PqqD family protein: nanobody contacts along an exposed strand and its neighbouring helix

An exposed cysteine is the most distinctive feature of this site. It sits in a target strand that offers its backbone to a binder, beside a helix that presents glutamine, leucine and valine side chains. The target is a bacterial PqqD family protein, and the binder is a nanobody. Every structure and every outcome on this page is computed, not measured: the effect of each swap is inferred from how a model rates the modelled interface, so whether any of these designs really binds is unknown.

Target sequence: MNASTGQLDIKFEKNPSVVTRKVAGETILVPITKSIGNEPCLYTLDDTATFLWERLDGQRTGRDLVNELALSYEVGQEQAVTDVQAFLEQLKSVELVRSL

Starting nanobody: QVQLQESGGGLVQAGGSLRLSCAASGRTSGINVMAWFRQTPGKEREFVAAITLGGGIKLYADSVKGRLTISRGNAKNTVSLQMNVLKPDDTAVYYCAANNGVNFRGYEYWGQGTQVTVSS

Structure prediction before any mutation:
């Protein structure tokens, strides 16, 4: 388990086997293969997590995500780093995102 | 070294609502995920919902989506489960669970459970 600043220099993308839906103002992620979470479960993202999810394009690094979050929200740089690292670690642990 | 205390269970008529709460105490500094499970007698424990305490991600079993909502509570390391439009099939002992990792599986800490009974 590596919670390191190394994530900030790595590019990330959405796992292509995840379907994104917007329902009642919430972003819902539905994995469509059993290799991503083996149970019939749904993930929902809050506003900040949705902002980051929408920017997982295989071209942005963790640092790019930090900078964009800090610019778009009233959050300091250190808090943005913390939020992005937690987001990436959590989604990677359930295979909703992939590092490149 | 982590204690989980559930509250808010009880008897409610079908169509009604309840709000369960769970608070973690003790050595909580590493708790990252909290969850609700439920169990009826003679059946295996069933996952209901989980939430990351720092990352804004919620996970729901398909069977409860839209009726049950997990949220962070006002106090640190507290979560709640809002249960709406309750059905007799929701009758169960509801358990709070927690773990130190980012994994939504394999929970290290468990509460003693709170009974929810939904009458028709």
């Amino acid at each position: 388990m590596n919670a390191s600043t190394g994530q900030l220099d790595i590019k990330f993308e959405k796992n292509p086997s995840v379907v994104t839906r917007k329902v009642a103002g919430e972003t819902i992620l539905v994995p469509i293969t059993k290799s991503i979470g083996n149970e019939p479960c749904l993930y929902t993202l809050d506003d900040t997590a949705t902002f980051l999810w929408e920017r997982l394009d295989g071209q942005r690094t963790g640092r790019d995500l930090v900078n964009e979050l800090a610019l778009s929200y009233e959050v300091g740089q250190e808090q943005a780093v913390t939020d992005v690292q937690a987001f990436l670690e959590q989604l990677k642990s359930v295979e909703l995102v992939r590092s490149l | 070294q982590v204690q989980l205390q559930e509250s808010g269970g009880g008897l409610v008529q079908a169509g009604g609502s309840l709000r369960l709460s769970c608070a973690a105490s003790g050595r909580t500094s590493g708790i990252n995920v909290m969850a609700w499970f439920r169990q009826t007698p003679g059946k295996e424990r069933e996952f209901v919902a989980a939430i990351t305490l720092g990352g804004g991600i919620k996970l729901y079993a398909d069977s409860v989506k839209g009726r049950l909502t997990i949220s962070r509570g006002n106090a640190k390391n507290t979560v709640s489960l809002q249960m709406n439009v309750l059905k007799p099939d929701d009758t169960a002992v509801y358990y709070c669970a927690a773990n130190n990792g980012v994994n939504f599986r394999g929970y290290e800490y468990w509460g003693q459970g709170t009974q929810v009974t939904v009458s028709s």

Residues are counted sequentially along each chain. In the starting model, the binder's CDR2 and the framework after it run alongside the target strand. Binder G56, K58, Y60 and D62 form backbone hydrogen bonds with target D46, T44, L42 and P40. Between them, binder I57 packs on target L45, Q90 and L91, while L59 covers C41, L42 and Y43. Framework F47 also touches C41. From CDR3, V102 and F104 reach the helix side. Each mutant below is compared with the parent sequence, meaning the best design so far.

1. G56V + R105Y: predicted to be a worse binder. The parent sequence stays the starting design. In it, G56 in CDR2 pairs backbone to backbone with target D46, and R105 in CDR3 only brushes N38 and E39. The mutant's modelled pose is too uncertain to show what replaces these contacts, so they don't explain the decline, and the two swaps cannot be separated.

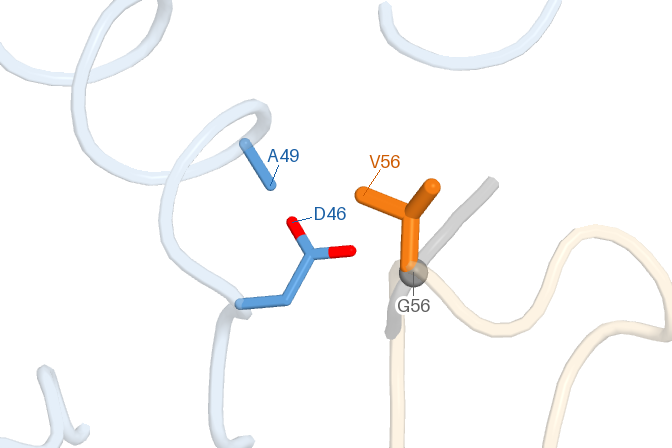
G56V in close-up, with target D46 and A49 drawn. Only one of the repeated predictions is pictured each time, with dashes for its possible hydrogen bonds; some don't hold up in repeat predictions, and the text doesn't count them.

2. I57G on the binder: predicted binding is down sharply vs. the parent sequence, which is kept. I57 sits in CDR2 and packs on target L45, Q90 and L91. Glycine has no side chain to put there, and the model finds no reliable pose. The likely reason is the lost hydrophobic contact with the two leucines.

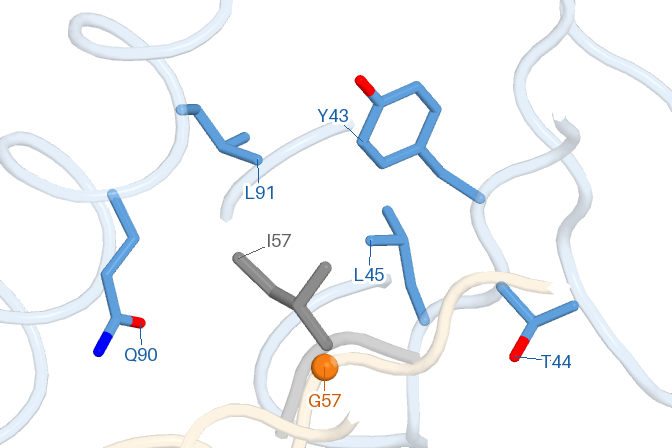
I57G in close-up, with target Y43, T44, L45, Q90 and L91 drawn.

3. Predicted binding change for V102K + F104R: a decrease, so the parent sequence is unchanged. Both positions are in CDR3. V102 packs on target Q90 and its backbone hydrogen-bonds to S93, while F104 packs on Y43 and V94. In the mutant the binder adopts a different pose, with K102 loosely near S4 and E89 and R104 only grazing S93. Two charged side chains probably make poor substitutes for hydrophobic ones here, though the pair doesn't show which swap matters more.

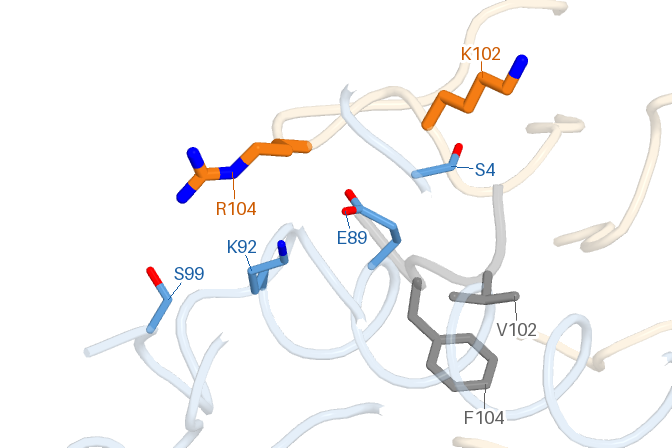
V102K and F104R in close-up, with target S4, E89, K92 and S99 drawn.

4. Following I57T, this binder is predicted to bind the target more weakly, and the parent sequence stands. I57 again starts out packed on target L45, Q90 and L91. Threonine is smaller and more polar, and the model gives no dependable pose for it. It probably fills the greasy contact with L45 and L91 less well.

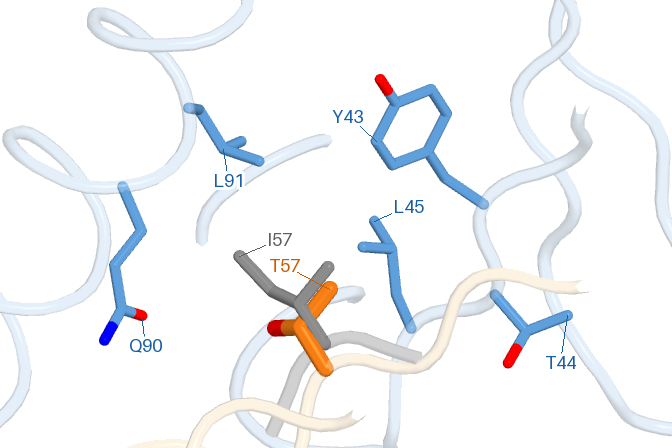
I57T in close-up, with target Y43, T44, L45, Q90 and L91 drawn.

5. In silico, the G56S mutant's affinity improves over the parent sequence, and G56S is carried forward. Both glycine and serine at this CDR2 position pair backbone to backbone with target D46, and the serine side chain adds no listed contact. The contacts therefore don't explain the gain. What the swap does show is that a small polar side chain is tolerated here without disturbing the strand pairing.

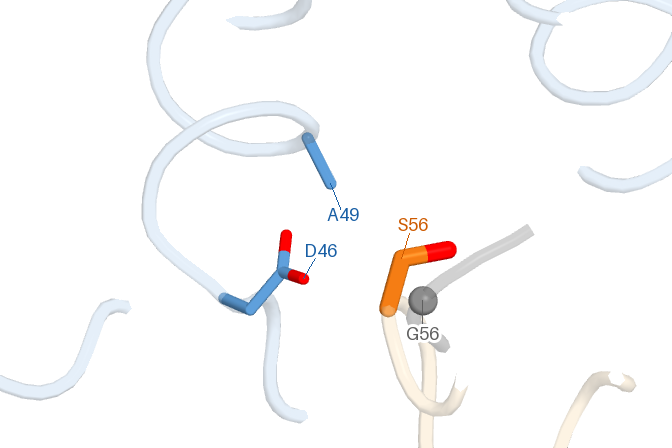
G56S in close-up, with target D46 and A49 drawn.

6. F104Y, binder against the target: a large predicted regression from the parent sequence, which remains in place. In the current parent, F104 in CDR3 packs on target V94. Tyrosine keeps the aromatic ring but adds a hydroxyl, and the model no longer settles on a trustworthy pose. The added polar group may be unwelcome against a hydrophobic valine.

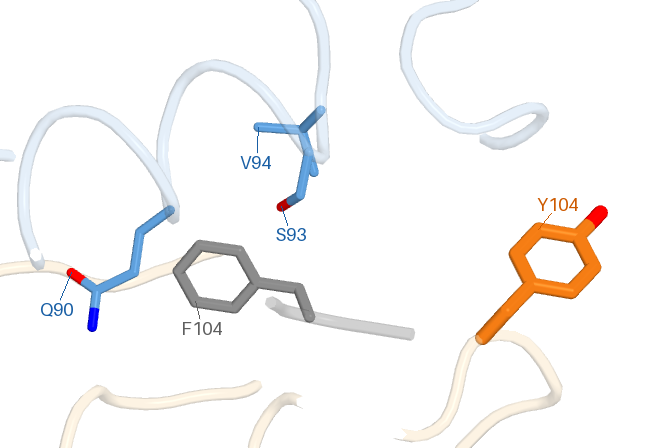
F104Y in close-up, with target Q90, S93 and V94 drawn.

7. L59F: predicted to be a much worse binder, so the parent sequence is kept. L59, in CDR2, packs on target C41 and Y43. In the mutant the nanobody sits differently, and F59 lands on L45, Q90 and L91, the patch that I57 covers in the starting model. The larger, rigid ring probably doesn't fit where leucine does.

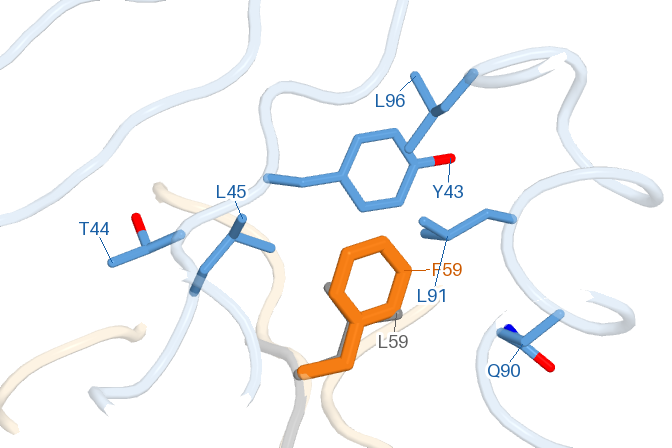
L59F in close-up, with target Y43, T44, L45, Q90, L91 and L96 drawn.

8. F104L on the binder: predicted binding is far down vs. the parent sequence, which does not change. F104 packs on target V94. Leucine is still hydrophobic, yet the pose changes and L104 ends up against E89. Since hydrophobicity is retained, the loss suggests that the size and aromatic face of phenylalanine matter here.

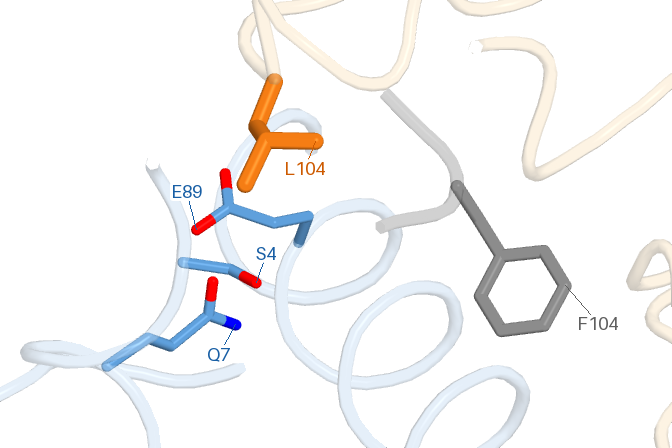
F104L in close-up, with target S4, Q7 and E89 drawn.

9. Predicted binding change for S56Y + R105V: a decrease, and the parent sequence is retained. S56 pairs with target D46 through the backbone, and R105 passes close to I36, S93 and V94. In the mutant the pose shifts: Y56 makes backbone hydrogen bonds to T48 and D83 and packs on V75, Q79 and D83, while V105 has no lasting contact. The bulk of tyrosine may pull CDR2 away from D46, but R105V could contribute too.

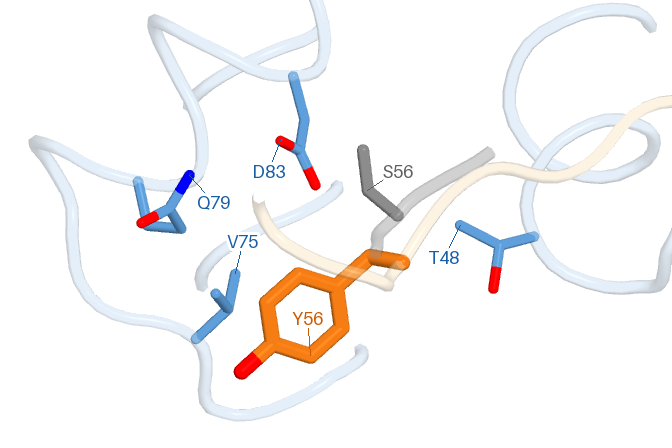
S56Y in close-up, with target T48, V75, Q79 and D83 drawn.

10. Following S29D + V33N, this binder is predicted to bind the target more strongly, and both swaps are carried forward. Both lie in CDR1. Neither S29 nor D29 holds a target contact, while N33 comes loosely near Q90, which V33 did not. L59 loses its packing on C41. A polar asparagine is a reasonable neighbour for a polar glutamine, but the pair leaves the share of each swap open.

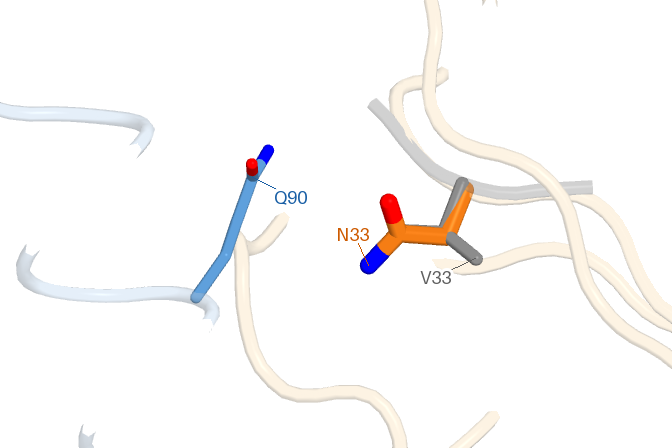
V33N in close-up, with target Q90 drawn.

11. In silico, the T52N + R105F mutant's affinity improves over the parent sequence, and both swaps are carried forward. In CDR2, T52 packs on target Q90, whereas N52 hydrogen-bonds to it. In CDR3, the R105 side chain hydrogen-bonds to the backbone of S93, whereas F105 packs on E39 and C41. N33 now hydrogen-bonds to Q90 as well. Better polar matching at Q90 and new aromatic packing at C41 could both help; the model doesn't separate them.

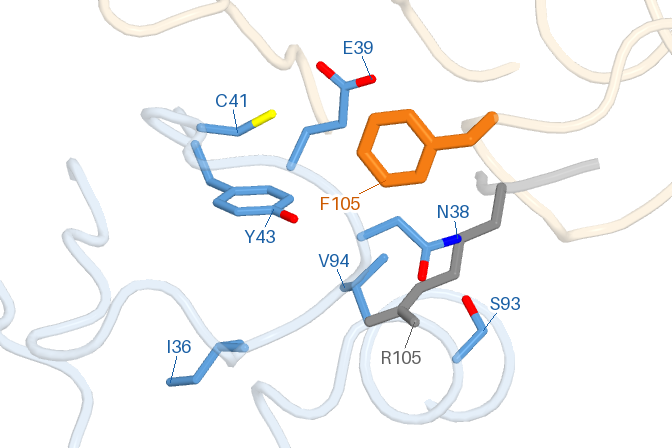
R105F in close-up, with target I36, N38, E39, C41, Y43, S93 and V94 drawn.

12. N32H + S56I, binder against the target: a large predicted regression from the parent sequence, which stays. H32 in CDR1 remains only loosely near Q90, now also near A86. I56 keeps the backbone pairing with D46 and adds packing on D46, T48 and A49. Elsewhere, I57 gains F87, K65 gains a salt bridge with E26 and V102 gains Q90, while F105 loses C41. With more contacts gained than lost, the contacts don't account for the size of the drop.

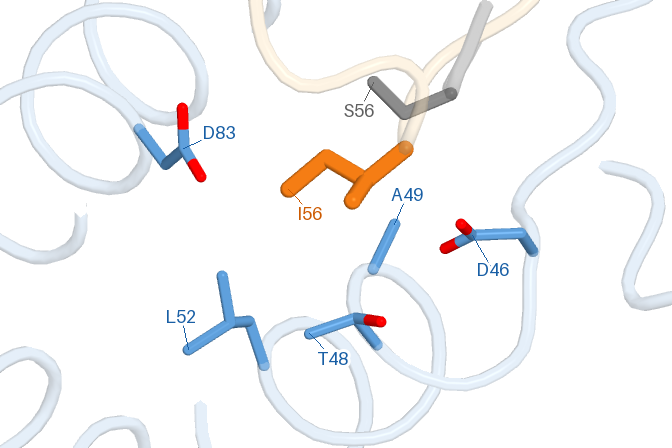
S56I in close-up, with target D46, T48, A49, L52 and D83 drawn.

13. N33L + F104Q: predicted to be a much worse binder, leaving the parent sequence as it is. In the parent, N33 hydrogen-bonds to target Q90 and F104 packs on the same residue. In the mutant's different pose, L33 packs on Q90 and Q104 is only loosely near E89. Both swaps reverse the local chemistry, greasy for polar and polar for aromatic, which may be why the arrangement is lost.

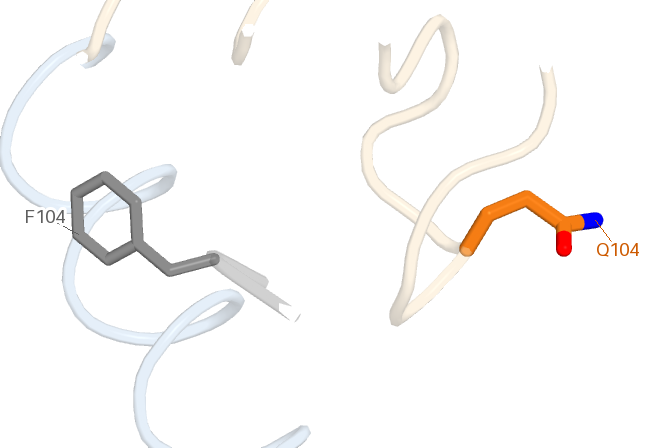
F104Q in close-up, with no target residue near enough to be drawn.

14. G55E + K58R on the binder: predicted binding is down vs. the parent sequence, which is kept. Both positions are in CDR2. E55 stays loosely near target D46, as G55 was, and R58 keeps the backbone pairing with T44. The listed contacts are unchanged; one possible cause is the new negative charge of E55 close to the negative D46.

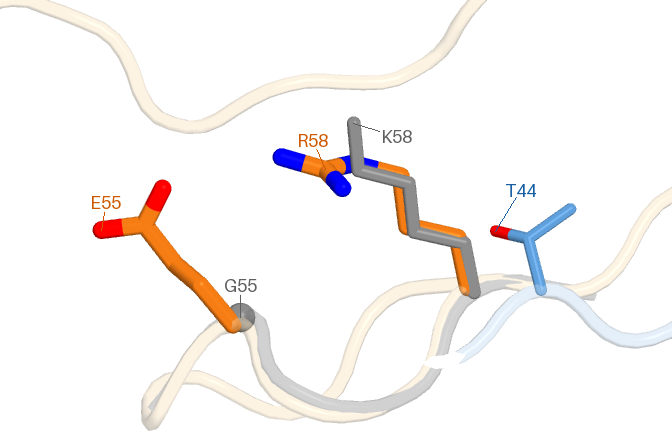
G55E and K58R in close-up, with target T44 drawn.

15. Predicted binding change for I57W + V102S: a large decrease, so the parent sequence holds. I57 packs on target L45 and L91. W57 touches more, packing on Y43, L45, Q90 and L91 and hydrogen-bonding to Q90, while S102 stays loosely near E89 and Q90. However, N33 and N52 lose their hydrogen bonds to Q90, F105 loses C41, and binder E46 comes close to the like-charged E39. The bulky tryptophan may crowd out its neighbours, though V102S is not ruled out.

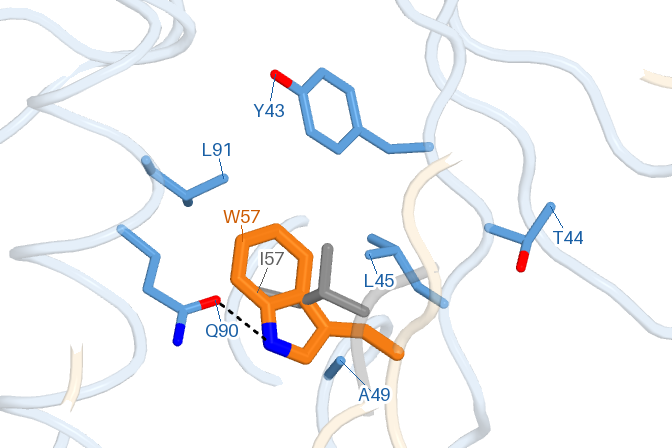
I57W in close-up, with target Y43, T44, L45, A49, Q90 and L91 drawn.

16. Following N32Q + F104A, this binder is predicted to bind the target far more weakly, and the parent sequence is unchanged. N32 was only loosely near target Q90, and Q32 has no steady contact. F104 packed on Q90; A104 reaches nothing. N33 also loses its hydrogen bond to Q90, and F105 its packing on C41. Removing the large ring at 104 probably leaves a gap, although N32Q came along with it.

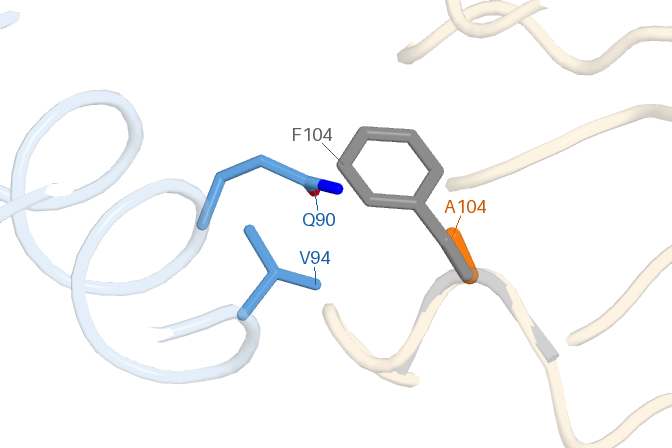
F104A in close-up, with target Q90 and V94 drawn.

The best design overall is the mutant from paragraph 11, which carries S29D, V33N, T52N, G56S and R105F. It is predicted to bind far better than the starting nanobody, and its modelled interface is confident.

Final nanobody: QVQLQESGGGLVQAGGSLRLSCAASGRTDGINNMAWFRQTPGKEREFVAAINLGGSIKLYADSVKGRLTISRGNAKNTVSLQMNVLKPDDTAVYYCAANNGVNFFGYEYWGQGTQVTVSS

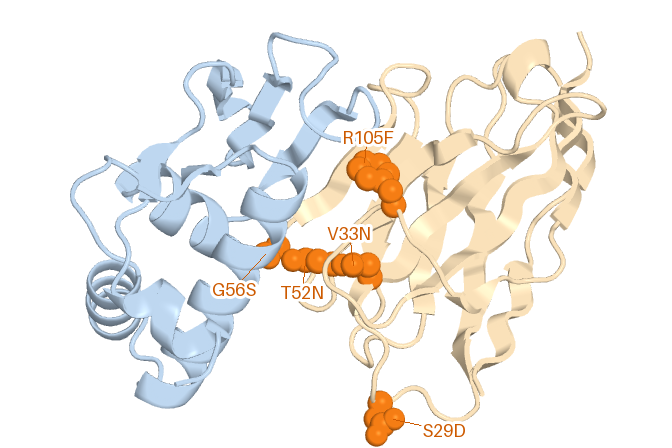
The whole final complex, with the target in pale blue, the binder in pale orange and the side chains that differ from the start as orange spheres.

What this target wants from a binder, as far as the predictions favor anything, is a strand laid along P40 to D46 with well-chosen side chains around it. Binder positions 56, 58, 60 and 62 supply the backbone pairing. At 56 they favor serine over glycine, while the valine, tyrosine and isoleucine mutants all fall, each with a second swap present. Pairing alone is not enough, since the isoleucine mutant keeps it.

Position 57 needs a medium-sized hydrophobic side chain against L45 and L91: glycine and threonine fail alone, and tryptophan fails alongside V102S. Position 59 favors leucine over phenylalanine. Position 104 favors phenylalanine most consistently: tyrosine and leucine each cost a lot alone, and arginine, glutamine and alanine also fall in paired mutants.

Around target Q90, asparagine at 33 and 52 looks favorable, and phenylalanine at 105 suits the surface by C41 and E39, but all three gains come from paired swaps. It is best to avoid bulk that displaces these neighbours, charge in place of the hydrophobic CDR3 contacts and, more tentatively, added negative charge near D46. A longer list of contacts is no guarantee of a better predicted binder.